Antibody edits against a thiosulfate sulfurtransferase

The target is a thiosulfate sulfurtransferase from Flavobacterium. Its site combines a largely charged helical surface with neighbouring strands and loops.

Target sequence: MKSKILFSTIFFFTLFFSYAQIKTVEVNAFAKEIKTTQKPQILDVRTPEEFAGGHIDNAANIDWQNENFVKNTEKLDKNKPVYVYCRSGKRSLKASEKLEELGFKKIYNLDGGYLQWNAESTKTAK

Starting antibody Fv: VH: EVQLQQSGAELVRPGASVKLSCTASGFTYTISFAHWVKQRPEQGLEWIGRIYLREGFTRYAPKFQDKATITADTSSNTAYLQLSSLTSEDTAVYYCTRFFLVDPTDLAYWGQGTTLTVSS VL: DIQMTQTTSSLSASLGDRVTISCRASQDIDNDLNWYQQKPDGTVKLLIYYASKLHSGVPSRFSGSGSGTDYSLTISNLEQEDIATYFCQQDLMVPFTFGGGTKLEIK

Predicted starting complex, target first:
Amino acid sequence: MKSKILFSTIFFFTLFFSYAQIKTVEVNAFAKEIKTTQKPQILDVRTPEEFAGGHIDNAANIDWQNENFVKNTEKLDKNKPVYVYCRSGKRSLKASEKLEELGFKKIYNLDGGYLQWNAESTKTAK
Amino acid sequence: EVQLQQSGAELVRPGASVKLSCTASGFTYTISFAHWVKQRPEQGLEWIGRIYLREGFTRYAPKFQDKATITADTSSNTAYLQLSSLTSEDTAVYYCTRFFLVDPTDLAYWGQGTTLTVSS
Amino acid sequence: DIQMTQTTSSLSASLGDRVTISCRASQDIDNDLNWYQQKPDGTVKLLIYYASKLHSGVPSRFSGSGSGTDYSLTISNLEQEDIATYFCQQDLMVPFTFGGGTKLEIK
């Protein structure tokens, strides 16, 4: 008959400092990060109507306000950076927090959204 | 519910610096901004800048870019406004306002204001 | 910078009146507009955000409307506690500028 002695549990308190998975950046830094990333995952979380009116090249449109937002992000690679924007930066911050909850490792949020992106594009000679 | 407390009135000399504080409590929201607003009787309300508390990401009005420095201490839920090279033009009431982006609504609260007097 | 204009700086009305305060933006702000109330003691509260959404705890006699560059705050059935200065603010683009304010007085 084997008797098991109850051992006191060795409790490892690993203090994980919250690693910031979301980085909010201004338009010039956002553009630089995209340019230096191979096949960047660019996510436009605006409505389809807003997207059709103009968007960042190669962006995928996944509407934050759509009830299927979580399901629609399943095709994205959670281990690669995702570059998230909306019209002004508010919806994309909310979407970024959801993506972090879903396990995305690195999320870039565009401060000022497409409005700032578009304004900066108009300033520069083409 | 959400409670905002700003630091007390300040009387300072020209050329000095001052650091004002704004502490928030009574919430669990994760997306939190602090904005600073200047009010002079004849100038109305002027937006100084904001900080996203989680990241420390700041934006400033161009007018205040070289005057103001906004910082935060997330552990105490405190935002700070530092004003440098003070002049009589800096005499004003300074408000802290805290914005929370919460689905489906947004919430905002204002502190009581801090009076800064810059006098020789 | 986006300029916010409240052409009426002062407004007098009677208790029970319906009051409309106007705010104009120098460019389309796509409903990114807030309305604030500043009481005489300096207390400030958000009333309306995103042009028409009522902030938590604000009486339903307050309403916001408008689009593009033209926005309004309406106070129905004016009460004594509504004595205040009302400010609009755009929060579309930094700097998030305020209107000059409209001081509401009760006759």

Every structure and outcome here comes from computational prediction, not measurement. Numbering runs sequentially along each chain, with H: marking the heavy chain, L: the light chain and no prefix the target. Each step edits the reference, the best design so far.

Step 1. What happens with H:D103E and H:L107P, both in CDR-H3? Result: the design ranks better, and both edits enter the reference. H:E103 keeps the salt bridge to K94 and hydrogen-bonds to W64, where aspartate only packed, perhaps thanks to its longer reach. Position H:107 makes no steady contact either way, and H:T30 loses its hydrogen bond to E97. Neither edit can take sole credit.

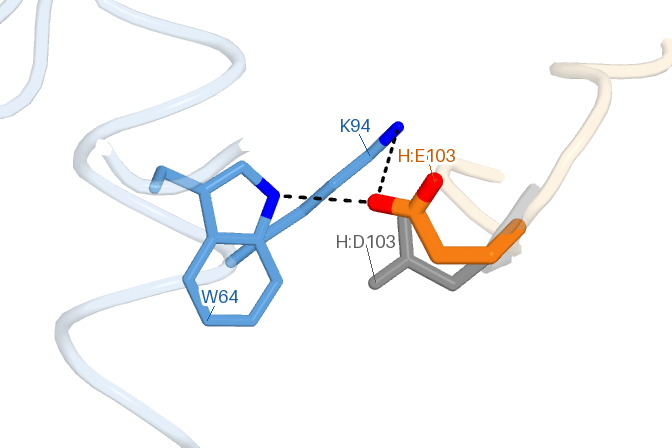
H:D103E beside W64 and K94, with the old side chain gray, the new one orange and target residues blue. Only one of the repeated predictions is pictured each time, with dashes for its possible hydrogen bonds; the text counts only contacts that most of the models share.

Step 2. What about shortening an acid in CDR-H2 with H:E55D? Result: it ranks worse, so the reference stands. Aspartate keeps the hydrogen bonds to T24, including its backbone, but gives up glutamate's packing against I22, K23 and T24. The salt bridge from H:R59 to E26 also goes. These losses may explain the drop in this background.

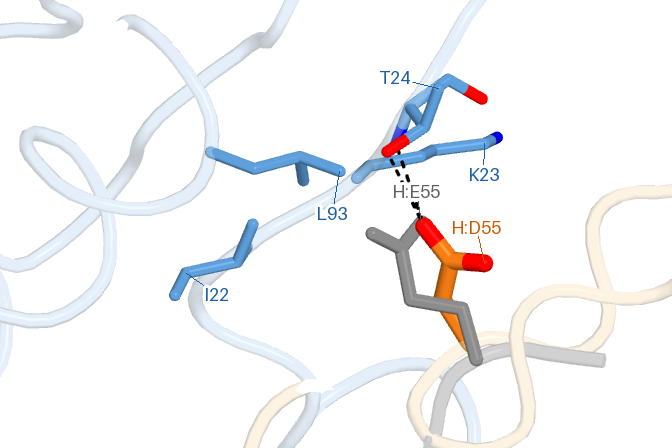
H:E55D with I22, K23 and T24.

Step 3. How does H:E55D fare alongside L:M93I in CDR-L3? Result: the pair ranks worse and is dropped. L:I93 rests against L115, whereas methionine only grazes Q116 and A119. That hydrophobic contact apparently cannot offset the same losses of strand packing and the E26 salt bridge.

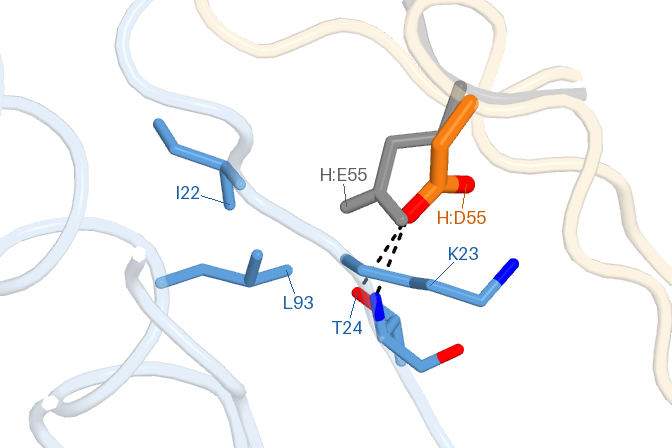
H:E55D near the target's I22, K23 and T24.

Step 4. And if H:E55D comes with H:I31L in CDR-H1? Result: this too ranks worse, and neither edit stays. Isoleucine lies against L93, K94 and E97, while the differently branched leucine retains only E97. H:D55 still bonds to T24 but packs only against K23. Thinner packing in both loops is a plausible cause.

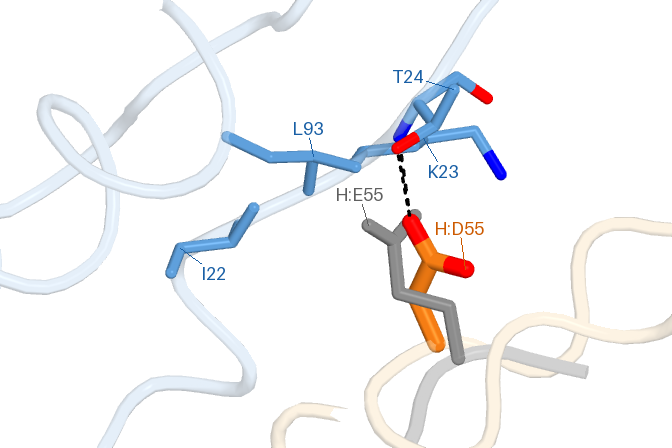
H:E55D shown with I22, K23, T24 and L93.

Step 5. What does replacing a CDR-H1 ring with an acid, H:F33E, do? Result: it ranks better and becomes the reference. Phenylalanine packs against L93, while glutamate has no steady target contact. Nearby, H:S32 gains a hydrogen bond to E97, H:Y52 meets T24 and H:R54 meets E97, although H:I31 loses L93 and E97, and H:F57 loses V25. The benefit seems indirect, perhaps from the loops resettling.

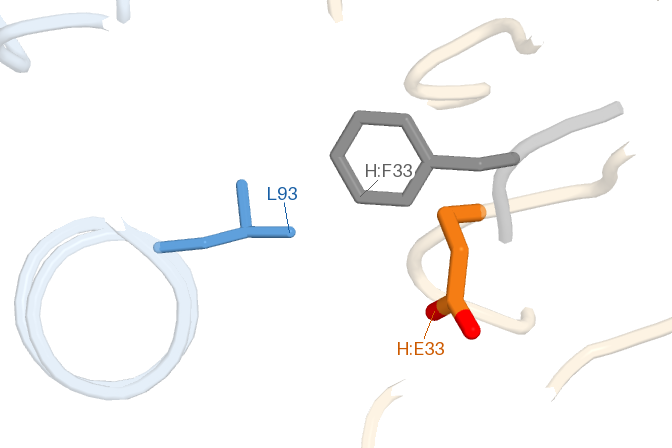
H:F33E beside the target's L93.

Step 6. What follows when H:E55D is combined with H:A34M in CDR-H1? Result: the pair ranks better and is carried forward. H:D55 again sheds packing while keeping its T24 hydrogen bonds. Neither residue at H:34 steadily touches the target, but H:S32 now packs against L93. Methionine may adjust the loop from within, or H:E33 may make the shorter acid tolerable; this step cannot separate those explanations.

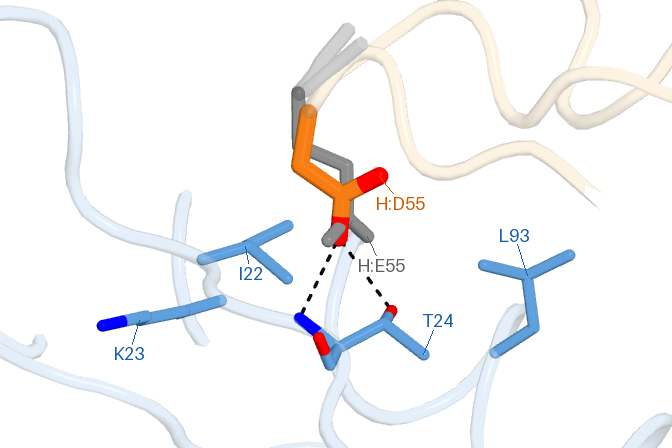
H:E55D next to I22, K23 and T24.

Step 7. How about H:Y52L in CDR-H2 with L:D91Y in CDR-L3? Result: the design ranks far worse and is set aside. H:L52 still packs against T24 and L93, as tyrosine does. L:Y91 still touches K90 but, being neutral, cannot form aspartate's salt bridge. H:E103 also loses packing against W64. The missing charge pair is a likely contributor, though removing the ring at H:52 may matter too.

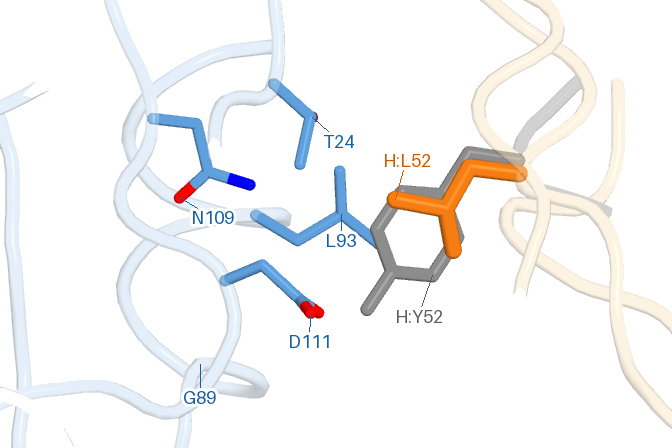
H:Y52L among T24, L93, N109 and D111.

Step 8. What comes of H:F100H in CDR-H3 and L:D32N in CDR-L1? Result: together they rank far worse, leaving the reference unchanged. Phenylalanine's packing against K90 becomes a hydrogen bond, as does aspartate's salt bridge to R87. H:L101 replaces H:V102 against K90 and H:F57 reaches E26, but H:E103 loses its W64 hydrogen bond. Hydrogen bonds may be poor substitutes for charge pairing and nonpolar cover on this basic patch.

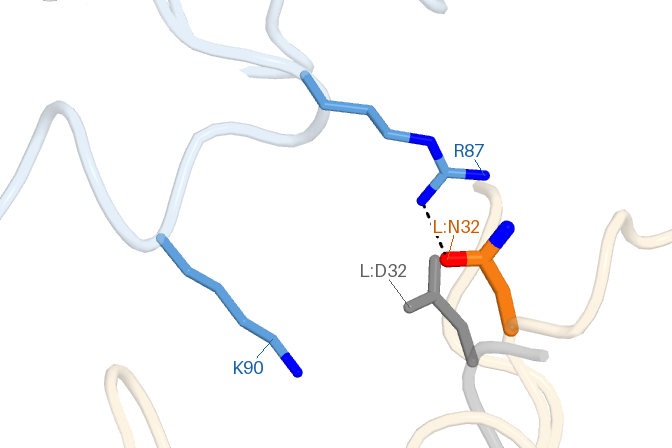
L:D32N with R87 and K90.

Step 9. Where do H:R54H in CDR-H2 and H:F100Q lead? Result: the design ranks worse and is not kept. Histidine retains packing against E97 and adds a hydrogen bond there, but lacks arginine's salt bridge to E100, as suits a shorter, mostly neutral side chain. Glutamine only brushes K90, and CDR-H3 loses packing at K94 and W64 while gaining some at Q65. Either edit could be responsible.

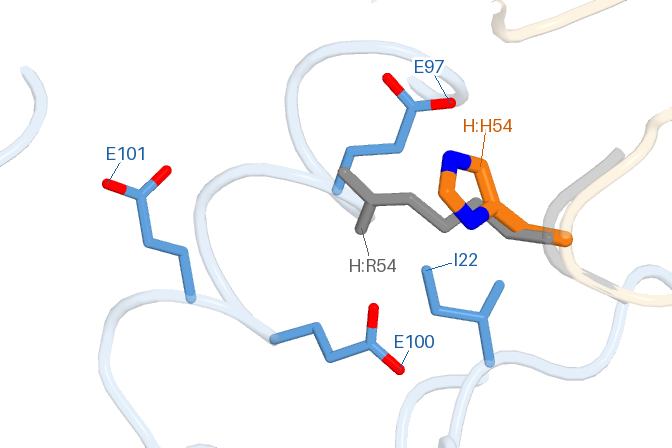
H:R54H near E97, E100 and E101.

Step 10. What if the same positions take H:R54K and H:F100I? Result: the pair ranks worse, and the reference holds. Lysine preserves both the E97 packing and the E100 salt bridge, but isoleucine scarcely reaches K90. H:V102 loses K90 and K94, although H:L101 and H:D106 pick up packing there. The contacts suggest that the ring's shape matters beyond its hydrophobicity, without ruling out a cost from lysine.

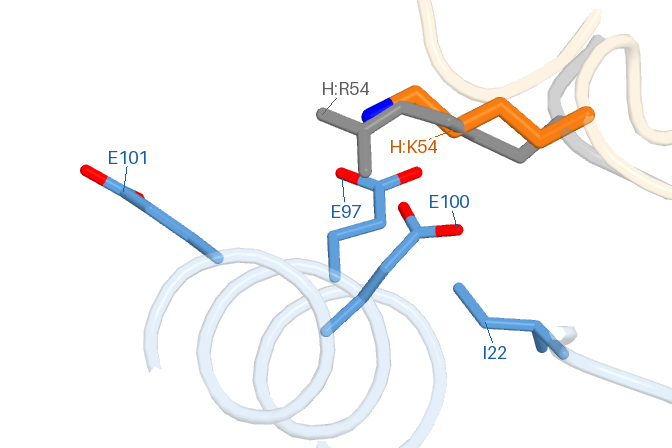
H:R54K near E97, E100 and E101.

Step 11. What is the effect of H:S32Y in CDR-H1 with L:D32L? Result: it ranks far worse, and both edits are discarded. In the reference, H:S32 touches L93 and bonds to E97, while L:D32 pairs with R87. The edited antibody cannot be placed reliably on the target, so its contacts are unknown. Crowding by tyrosine and the loss of an acid are both possible causes.

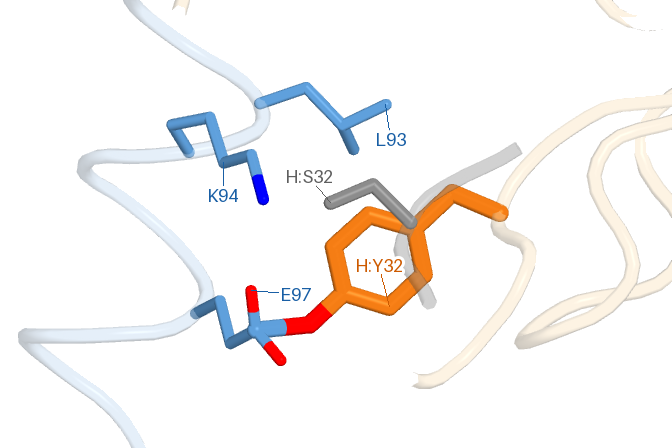
H:S32Y with L93, K94 and E97.

Step 12. How do H:A108G in CDR-H3 and L:F96Y in CDR-L3 fare? Result: they rank better and join the reference. Neither position makes steady contact with the target before or after, so the contacts do not explain the gain. Glycine's flexibility or tyrosine's hydroxyl might act within the antibody.

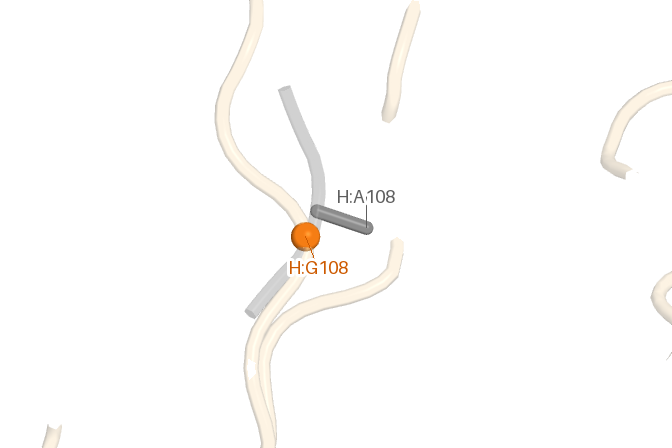
H:A108G, with no target residue close enough to be drawn.

Step 13. What do H:S32V and the CDR-L3 edit L:L92I bring? Result: a design that ranks worse, so neither is adopted. L:I92 packs against L115 as leucine does. Valine has no hydroxyl and loses both serine's E97 hydrogen bond and its L93 contact. H:D55 gains packing against K23 and T24, but the E26 salt bridge and the backbone hydrogen bond between L:D91 and K90 disappear. Losing serine seems the likelier cause, though it is not tested alone.

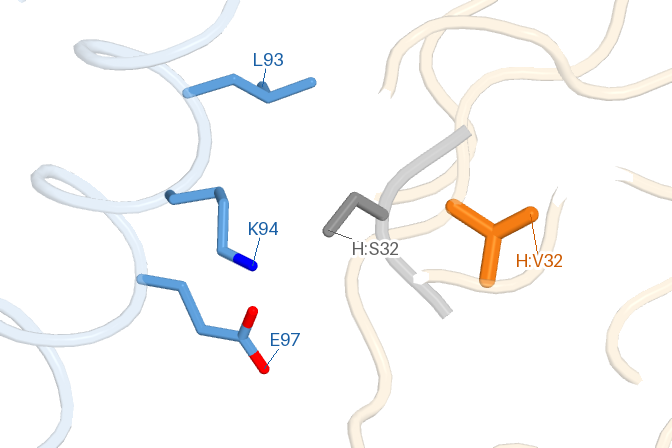
H:S32V with L93, K94 and E97.

Step 14. What happens with H:F57Y in CDR-H2 and the reversal L:Y96F? Result: the design ranks about the same, and the reference is retained. H:Y57 keeps the packing against T24 and D111 and adds a hydrogen bond to D111. Position L:96 still has no steady contact, while L:D91 and L:L92 lose packing against K90 and L115, respectively. Gains and losses may cancel.

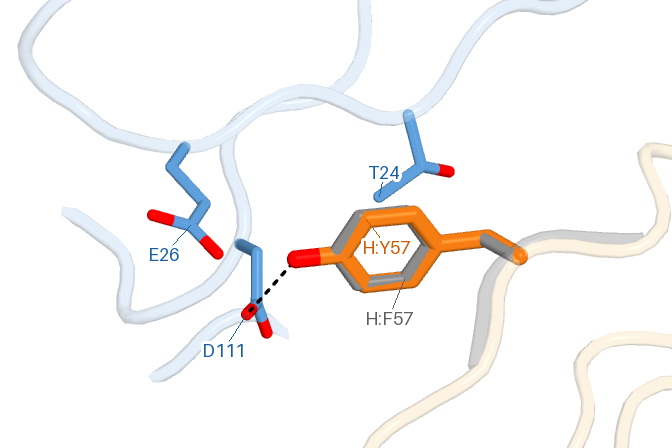
H:F57Y beside T24, E26 and D111.

The best design overall is the reference from step 12, carrying H:F33E, H:A34M, H:E55D, H:D103E, H:L107P, H:A108G and L:F96Y. It ranks far better than the start, and its interface is predicted with confidence.

Final sequence: VH: EVQLQQSGAELVRPGASVKLSCTASGFTYTISEMHWVKQRPEQGLEWIGRIYLRDGFTRYAPKFQDKATITADTSSNTAYLQLSSLTSEDTAVYYCTRFFLVEPTDPGYWGQGTTLTVSS VL: DIQMTQTTSSLSASLGDRVTISCRASQDIDNDLNWYQQKPDGTVKLLIYYASKLHSGVPSRFSGSGSGTDYSLTISNLEQEDIATYFCQQDLMVPYTFGGGTKLEIK

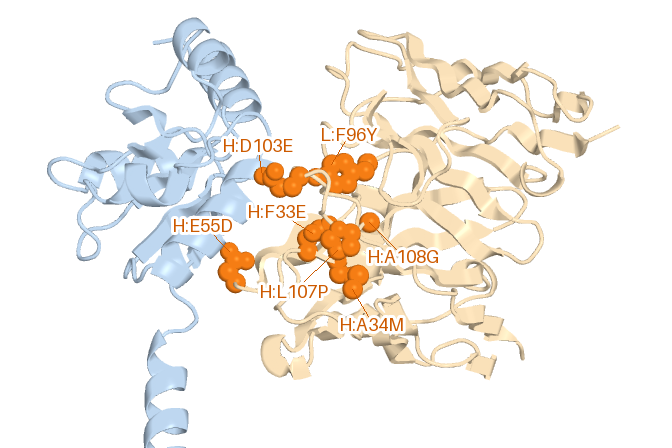
The final complex, with the target pale blue, the binder pale orange and side chains that differ from the start as orange spheres.

So what does this target want? The predictions favor acids facing its basic patch: L:D30 and L:D32 at R87, L:D32 and L:D91 at K90, and H:D106 at K94. They favor arginines facing its acids, with H:R54 at E100, H:R50 and H:R59 at D111, and H:R59 also at E26.

Around these charges, the modelled interface uses aromatic or aliphatic packing: H:F100 and H:V102 against K90, H:Y52 against T24 and L93, H:F57 against T24 and D111, and L:L92 against L115. Hydrogen bonds come from the small H:S32 to E97, the longer H:E103 to W64, and an acid at H:55 to T24, whose preferred length may depend on its surroundings. Glutamate is favored over phenylalanine at H:33 despite making no steady contact.

The predictions disfavor designs that neutralize L:D32 or L:D91, enlarge H:S32, or replace H:Y52, H:R54 or H:F100. Those warnings all come from paired edits, so each position's share remains an inference.